Design review of a minibinder against a helix-hairpin-helix protein

The target is a protein from Armatimonadota that contains a class 1 helix-hairpin-helix DNA-binding motif. The sequence used may be a single domain of it.

Target sequence: MTFTNREMAAVLFNIATVLRQSGNTNPFRTAAYERGARALMGLRHEVCDVLGSQEKVSFRRRQHIGKKLHAKIQEMARSGALGQYEAMLQDLPRHQRQLMLVPGIGPKTADLLYAATGIEQTADLVRAAREGRLRRVRGFGPKRTAQIAALPLPEDAAASRQLSLF

The site spans two stretches of the target. One runs from Asn24 to Arg38 and includes Pro27 and Phe28 in a helix. The other runs from Arg60 to Leu69, through a loop containing His64 and Gly66.

The starting design was a 90-residue minibinder with this sequence: SKKNRKLTDEEFEDMMDLFVKMLDESDADENSELVQSLIEIRKKAKNGSPQEVYDAMLEGVELLKENGKEFSEEDLEHIKEKKEFLKELM

Modelled complex:
């Protein structure tokens, strides 16, 4: 539906990371994404809440957020997605492409999950978390595992609708 | 006495932050001569003396102006503040 400030910041940090790994030599480009991510983490209010009231999002002047980055933040806050980010992921190995759609999972964590478990898709990651199969994966303690397990699956909606008929 | 100490990484990035904003607002292509020139200016100033960072900032500002970029009153005030900060280190 929409992204929180923390989820948007995670996406922006991932963009900077992918750019560096793909050989980007423009430090201004990666700095823009990291600066935007830090600005989001510093806000006292969720951007998605402000856009729900139809007021414009504003950052403090000293944060130096350009208009293109501001527009990307608004897209994420309105739609819970960023077309640029999804397009960028298409050039990555399948496990990175799929798993990095989960906010907070970067390329290194996606590689770790794939190597340890063979998981390549977000749905399988959620199922593994619910089934306790992430317990031995480094970096996946009880708290992070619970957060992943809470992510929606298509069968949740179908199962919930079937149960409600009773 | 005043010393010619090097900037911290954070201080250096703060000196460069206006360029980050100006390029994000620009329609300049990633491989344009403007973008590449600013990358070289930053590269030469990285880990430099306060004077070298000062010179790089002025060179970058002039390059942006030559390429038709306009600076708001807020932008000019931030440039002035950066100049004053760097002068105190010289």
């Amino acid at each position: 539906m929409t992204f929180t400030n923390r989820e948007m910041a995670a996406v922006l940090f991932n963009i900077a990371t992918v750019l560096r790994q793909s050989g980007n030599t423009n430090p201004f480009r990666t700095a823009a994404y990291e600066r935007g991510a830090r600005a989001l983490m510093g806000l006292r209010h969720e951007v998605c809440d402000v856009l729900g009231s139809q007021e414009k999002v504003s950052f403090r002047r000293r944060q130096h957020i350009g208009k293109k980055l501001h527009a990307k933040i608004q897209e994420m806050a309105r739609s819970g997605a960023l077309g640029q980010y999804e397009a960028m992921l298409q050039d990555l190995p399948r496990h990175q492409r799929q798993l990095m759609l989960v906010p907070g999972i970067g390329p290194k964590t996606a590689d770790l999950l794939y190597a340890a478990t063979g998981i390549e898709q977000t749905a399988d990651l959620v199922r593994a978390a619910r089934e306790g199969r992430l317990r031995r994966v480094r970096g996946f303690g009880p708290k992070r595992t619970a957060q992943i397990a809470a992510l929606p699956l298509p069968e949740d909606a179908a199962a919930s609708r079937q149960l409600s008929l009773f | 006495s005043k010393k010619n100490r090097k900037l911290t990484d954070e201080e250096f990035e703060d000196m460069m932050d206006l360029f980050v904003k100006m390029l994000d607002e620009s329609d300049a292509d990633e491989n344009s001569e403007l973008v590449q020139s600013l990358i070289e200016i930053r590269k030469k100033a990285k880990n430099g003396s306060p004077q070298e960072v000062y010179d790089a900032m002025l060179e970058g500002v002039e390059l942006l102006k030559e390429n038709g970029k306009e600076f708001s009153e807020e932008d000019l005030e931030h440039i002035k503040e950066k100049k004053e900060f760097l002068k105190e280190l010289m």

Its first helix lay across both stretches, its second met the Phe28 region, and its fourth faced the His64 loop. All structures and effects on binding described here were computed, and none was measured. Each step made several replacements in the running best, initially the starting design.

The first step changed the binder's Leu18 to Lys, Phe19 to His and Val20 to Leu. Predicted affinity stood far below that of the running best. Leu18 had rested against the target's His64, Phe19 against its Phe28, and Val20 against its Phe28, Ala31 and Ala32. The variant could not be placed reliably, so its contacts are unknown. Added polarity at 18 and 19, or crowding at 20, may have spoiled the fit.

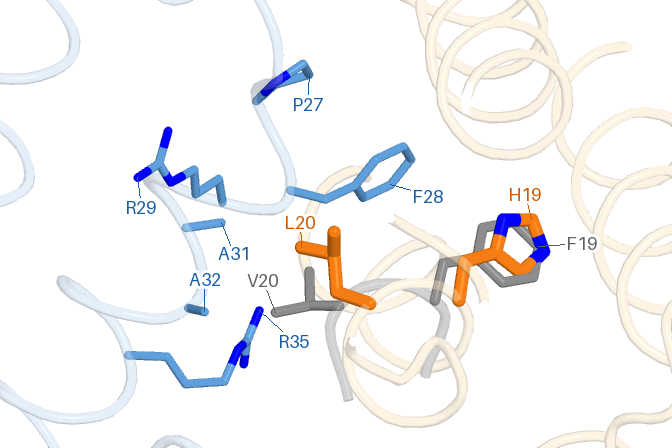
Val20 to Leu and Phe19 to His near the target's Phe28, Ala31 and Ala32, with the variant laid onto the earlier pose, old side chains gray, new ones orange and target residues blue. These views use one predicted model apiece and draw its polar contacts as dashes; the description keeps to bonds found in a majority of the models.

The second step changed Glu30 to Lys, Ile39 to Leu and Lys82 to Glu. Bearing these replacements, the binder was predicted to bind less strongly. The pose shifted, and position 30 lost its hydrogen bond to the target's Asn26. Leu39 kept contact with the target's Pro27 and Phe28 but no longer reached Asn26. New salt bridges, including one from Glu82 to the target's Arg62, apparently did not compensate, and the starting design was retained.

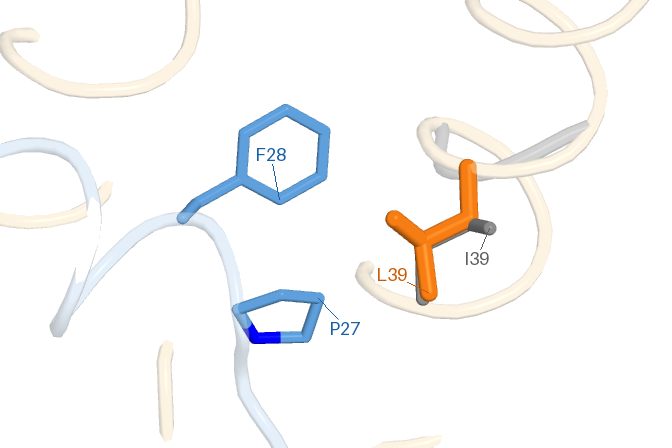
Ile39 to Leu beside the target's Pro27 and Phe28, with the old binder laid onto the new pose.

The third step changed Phe19 to Asn and Lys21 to Met. There was reason to expect much weaker binding, and no dependable pose emerged. Phe19 had met the target's Phe28, and Lys21 had lain along its His64. As in the first step, a polar group at 19 may have been a poor partner for an aromatic ring, although Met21 could equally have been responsible.

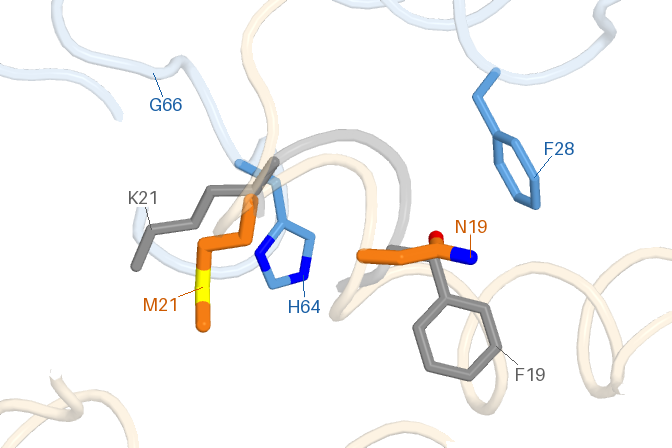
Lys21 to Met and Phe19 to Asn, with the target's Phe28, His64 and Gly66.

The fourth step changed Glu25 to Arg, Arg42 to Ala and Glu81 to Asp. The complex was predicted to form far less readily, and its arrangement was uncertain. Arg25 brought positive charge to a position beside the target's Lys67. Ala42 lacked the long side chain that had covered the target's Pro27 and Phe28, and Asp81 shortened the acid that had paired with its Arg62. Any of these could have contributed.

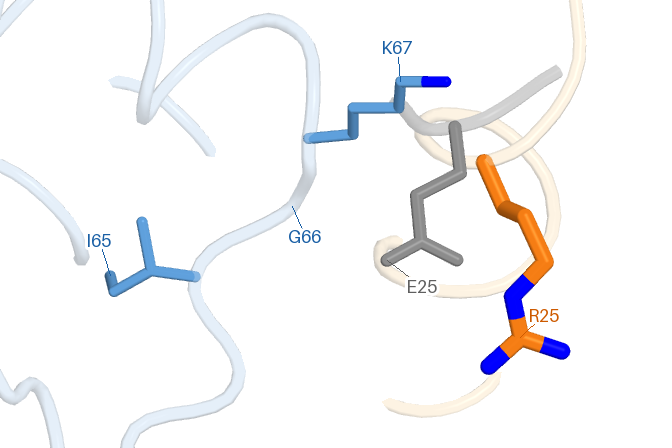
Glu25 to Arg near the target's Ile65, Gly66 and Lys67.

The fifth step changed Lys21 to Ser, Leu23 to Ser and Glu30 to Tyr. Following these replacements, predicted binding was much weaker, and the binder had no well-defined position. The serines probably offered too little surface to the target's His64 and Phe28, while tyrosine removed the carboxylate from the position that had bonded to its Asn26. The starting design remained the running best.

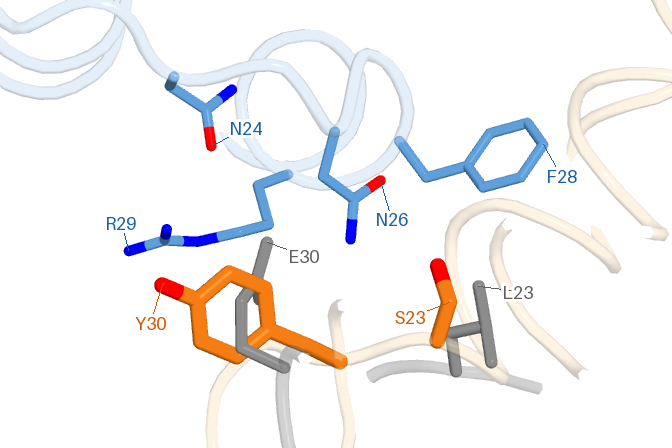
Glu30 to Tyr and Leu23 to Ser, with the target's Asn26, Phe28 and Arg29.

The sixth step changed Val20 to Ala, Glu30 to Asp and His78 to Phe. Predicted affinity stood above that of the running best, and all three were carried forward. Asp30 kept the hydrogen bond to the target's Asn26 and added a salt bridge to its Arg29. Ala20 still touched the target's Phe28 and Ala32, and the binder's Met16 now reached Phe28 too, perhaps because the smaller side chain let the helix settle. Phe78 kept contact with the target's His64 but not its Arg61. The gain could not be assigned to one replacement.

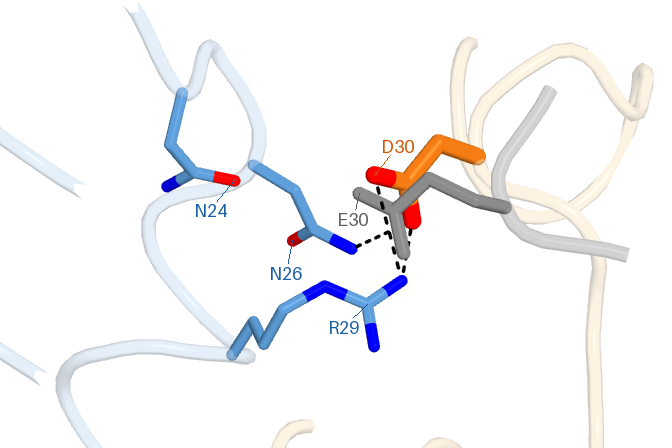
Glu30 to Asp among the target's Asn24, Asn26 and Arg29.

The seventh step changed Glu25 to Asp, Lys69 to Ile and Glu74 to Asp. With these replacements, the binder was expected to bind more strongly, and it became the running best. Asp25 preserved a salt bridge to the target's Arg60 and gained a hydrogen bond to the backbone of its Lys67. Glu74 had only grazed the target's Arg61, whereas Asp74 formed a salt bridge with it. The shorter acids may have held their charges in better positions. The binder's residue 69 made no lasting contact before or after.

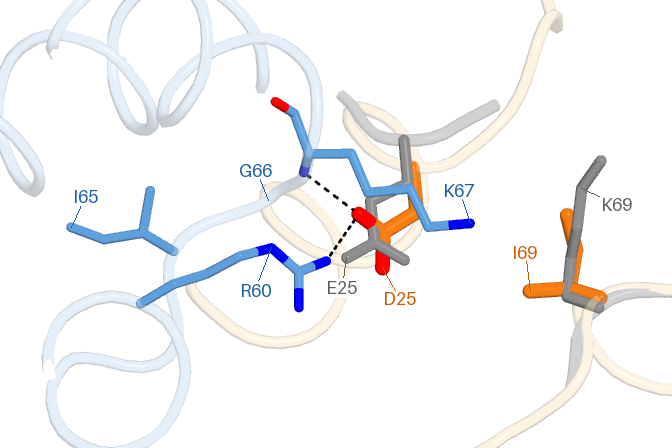
Glu25 to Asp and Lys69 to Ile, with the target's Arg60, Gly66 and Lys67.

The eighth step changed Lys21 to Gln, Val35 to Ile and Asp75 to Ser. The model gave reason to expect much weaker binding, and the variant was dropped. Lys21 had stretched along the target's His64, Ile65 and Gly66, while Gln21 met only His64. Ser75 lost the hydrogen bond that Asp75 had made to that histidine. Ile35 pressed more closely against the target's Asn26, but the binder's Ile39 lost contact with the target's Phe28. Removing the like-charge pairing of Lys21 with the target's Arg60 evidently did not offset the losses.

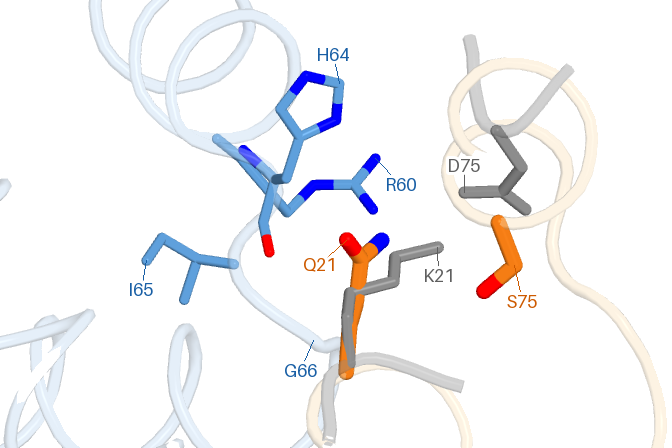
Lys21 to Gln and Asp75 to Ser near the target's Arg60, His64, Ile65 and Gly66.

The ninth step changed the binder's Val61 to Ile, Lys80 to Glu and Glu88 to Lys. The complex was predicted to form about as readily as before, so the running best was kept. None of these positions, in the third and fourth helices, made sustained contact with the target in either design.

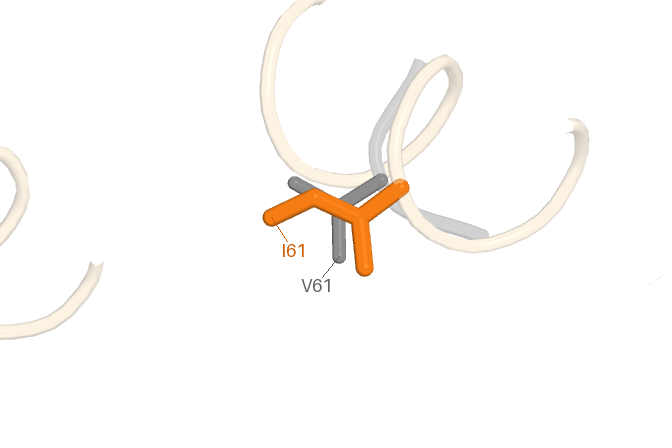
Val61 to Ile in the binder, with no target residue near enough to draw.

The tenth step changed Ala20 to Met, Ile39 to Gln and Asp74 to Tyr. Afterward, the binder was predicted to bind far more weakly and could not be positioned with confidence. Methionine, like leucine earlier, may have been too large beside the target's Phe28. Gln39 put a polar amide where isoleucine had covered the target's Pro27 and Phe28, and Tyr74 could not form the salt bridge to its Arg61. None was kept.

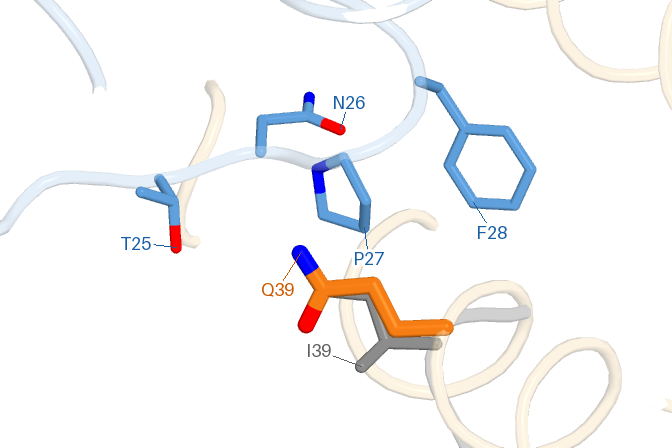
Ile39 to Gln beside the target's Asn26, Pro27 and Phe28.

The eleventh step changed Met15 to Gln, Gln51 to Lys and Phe71 to Leu. Computed affinity stood roughly level with that of the running best, which stayed in place. None of these positions held a contact with the target. The hydrogen bond from the binder's Asp75 to the target's His64 disappeared, suggesting that it was dispensable.

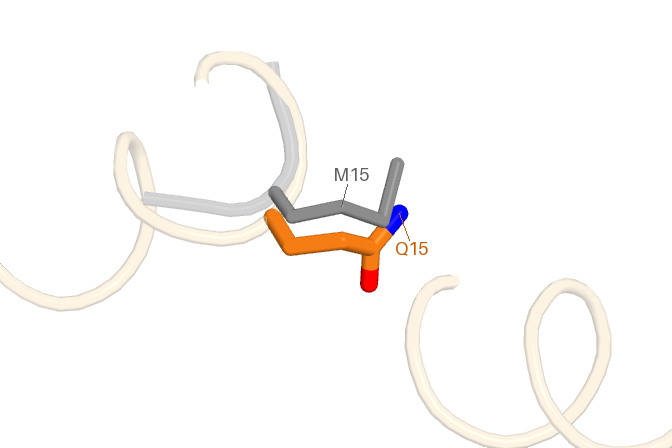
Met15 to Gln in the binder, with no target residue within drawing range.

The twelfth step changed Lys43 to Glu and Lys82 to Gln. Bearing this pair, the binder was predicted to bind more strongly, and both were carried forward. Neither position made steady contact before or after, so direct contacts did not explain the result. Elsewhere, the binder's Asp14 gained hydrogen bonding to the target's His64, and its Asp17 gained a salt bridge to the target's Arg38. The target's Arg60 lost both its bridge to Asp25 and its like-charge neighbor Lys21. A more negative binder may have suited this basic site.

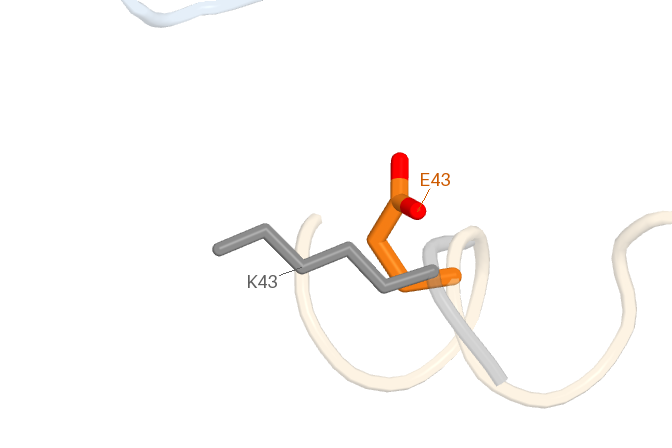
Lys43 to Glu in the binder, with no target residue close enough to show.

The thirteenth step changed Leu38 to Lys, Ile39 to Lys and Asp74 to Met. Much weaker binding was to be expected, and the variant had no reliable pose. Lysines replaced hydrophobic side chains that had lain against the target's Phe28, where burying charge would probably be costly. Met74 also removed an acid that by now paired with the target's Arg61 and Arg62. The running best was unchanged.

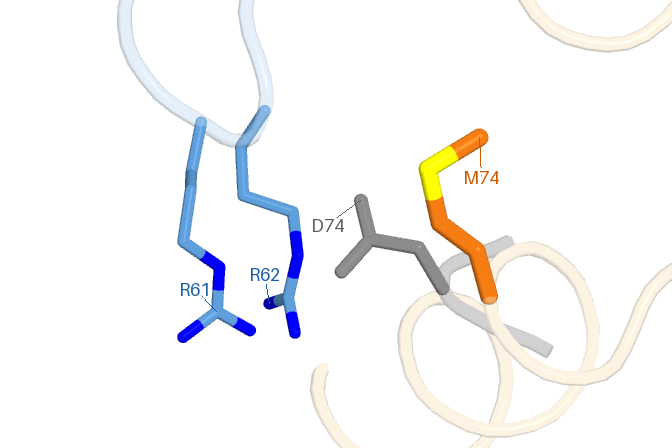
Asp74 to Met near the target's Arg61 and Arg62, with the variant laid onto the earlier pose.

The fourteenth step changed Lys21 to Met, Val35 to Asn and Glu77 to Gln. In the model, the complex formed far less readily, and the variant was set aside. Met21 kept lysine's contacts with the target's His64 and Ile65, and Asn35 gained a hydrogen bond to its Asn26. Neutral Gln77, however, lost the salt bridges to the target's Arg61 and Arg62, and the bonds recently gained by the binder's Asp14 and Asp17 vanished. Those losses offered the most visible explanation.

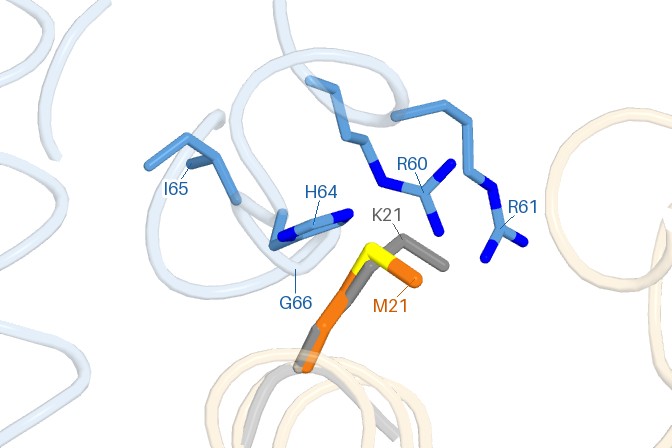
Lys21 to Met near the target's Arg60, His64, Ile65 and Gly66.

The fifteenth step changed Val35 to Lys, Arg42 to Val and Glu81 to Trp. Following these replacements, predicted binding was far weaker, with no trustworthy pose, and none was adopted. Valine, like alanine before it, was probably too short to match the reach of Arg42 over the target's Pro27 and Phe28. Trp81 removed a partner for the target's Arg62, and Lys35 added length and charge near its Asn26.

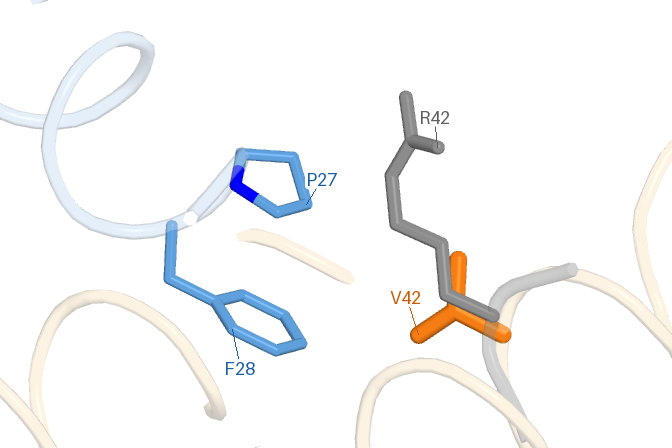
Arg42 to Val beside the target's Pro27 and Phe28.

The sixteenth step changed Leu18 to Val and Asp30 to Glu. Predicted affinity stood below that of the running best, which was retained. Val18 still touched the target's His64. Glu30 kept the salt bridge to the target's Arg29 but lost the hydrogen bond to its Asn26. Glutamate had made that bond in the starting design, so aspartate's apparent advantage was in engaging both partners at once. The binder's Asp17 also lost its bridge to the target's Arg38.

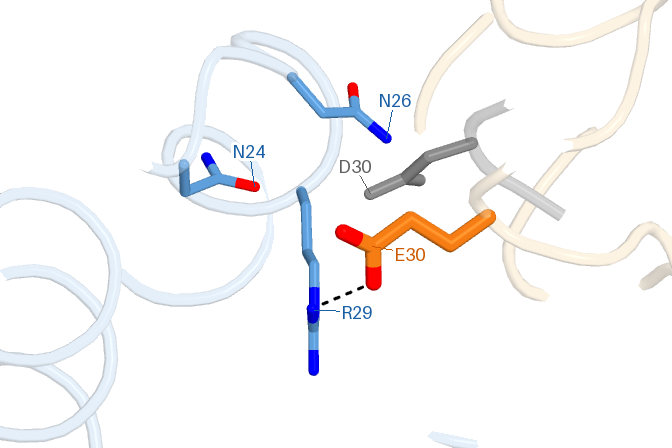
Asp30 to Glu among the target's Asn24, Asn26 and Arg29.

The seventeenth step changed Leu18 to His and Asp24 to Ser. With these replacements, the binder was expected to bind less strongly, and neither was kept. His18 remained against the target's His64. Asp24 had hydrogen-bonded to the backbone of the target's Lys68 and Leu69, whereas Ser24 only brushed its Ala32 and Lys68. Backbone amides at the start of a helix suit a carboxylate, so this loss was a plausible cause. The binder's Asp17 and Asp74 also lost bridges to the target's Arg38 and Arg61, respectively.

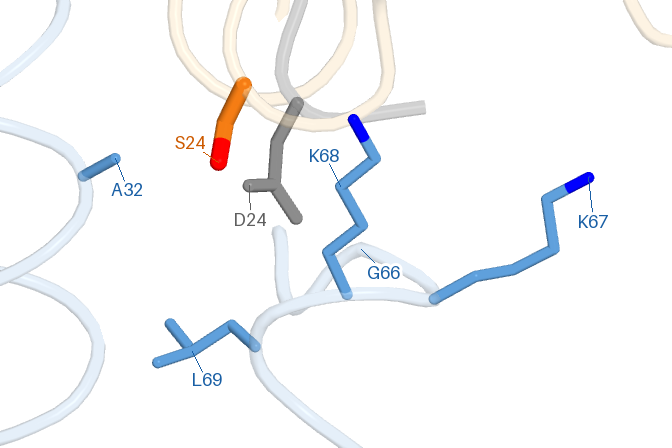
Asp24 to Ser near the target's Ala32, Gly66, Lys68 and Leu69.

The best design overall came from the twelfth step, and its sequence was: SKKNRKLTDEEFEDMMDLFAKMLDDSDADDNSELVQSLIEIREKAKNGSPQEVYDAMLEGVELLKENGIEFSEDDLEFIKEQKEFLKELM

It carried Val20 to Ala, Glu25 to Asp, Glu30 to Asp, Lys43 to Glu, Lys69 to Ile, Glu74 to Asp, His78 to Phe and Lys82 to Gln. Its interface was modelled with confidence, and its predicted binding was far stronger than that of the starting design.

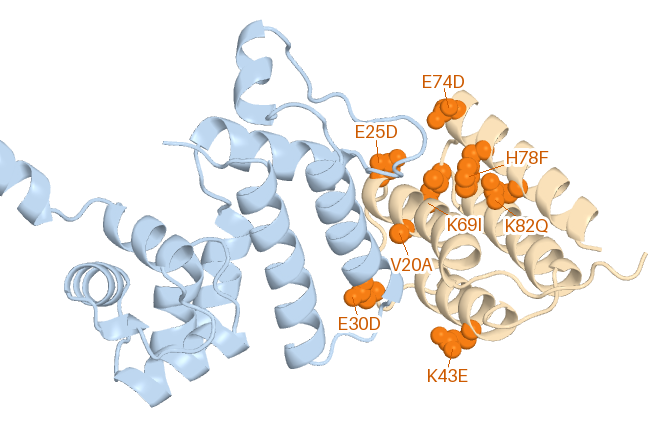
The final complex, with the target pale blue, the binder pale orange and side chains that differ from the start as orange spheres.

Because replacements always came in groups, preferences at single positions remain inferences. The predictions favored a close, largely nonpolar fit around the target's Phe28, supplied by the binder's Met16, Phe19, Leu23, Leu38 and Ile39, with a small residue at 20 and the long Arg42 alongside. At the target's His64 they favored the binder's Leu18, Lys21 and Phe78. Every variant that replaced Lys21, or the nearly peripheral Val35, fared far worse, though contacts did not fully explain why.

Around these contacts, the predictions favored acids on the binder. Asp24 and Asp25 met the target's backbone from Lys67 to Leu69, and Asp27 paired with its Lys68. Asp30 engaged the target's Asn26 and Arg29, Asp14 and Asp17 served its Arg35, Arg38 and His64, and Asp74, Glu77 and Glu81 faced its Arg61 and Arg62. The changes to avoid, on these predictions, were new polar or charged groups against the target's Phe28, added bulk at binder position 20, shortening at 42, and neutral or positive replacements for the interface acids.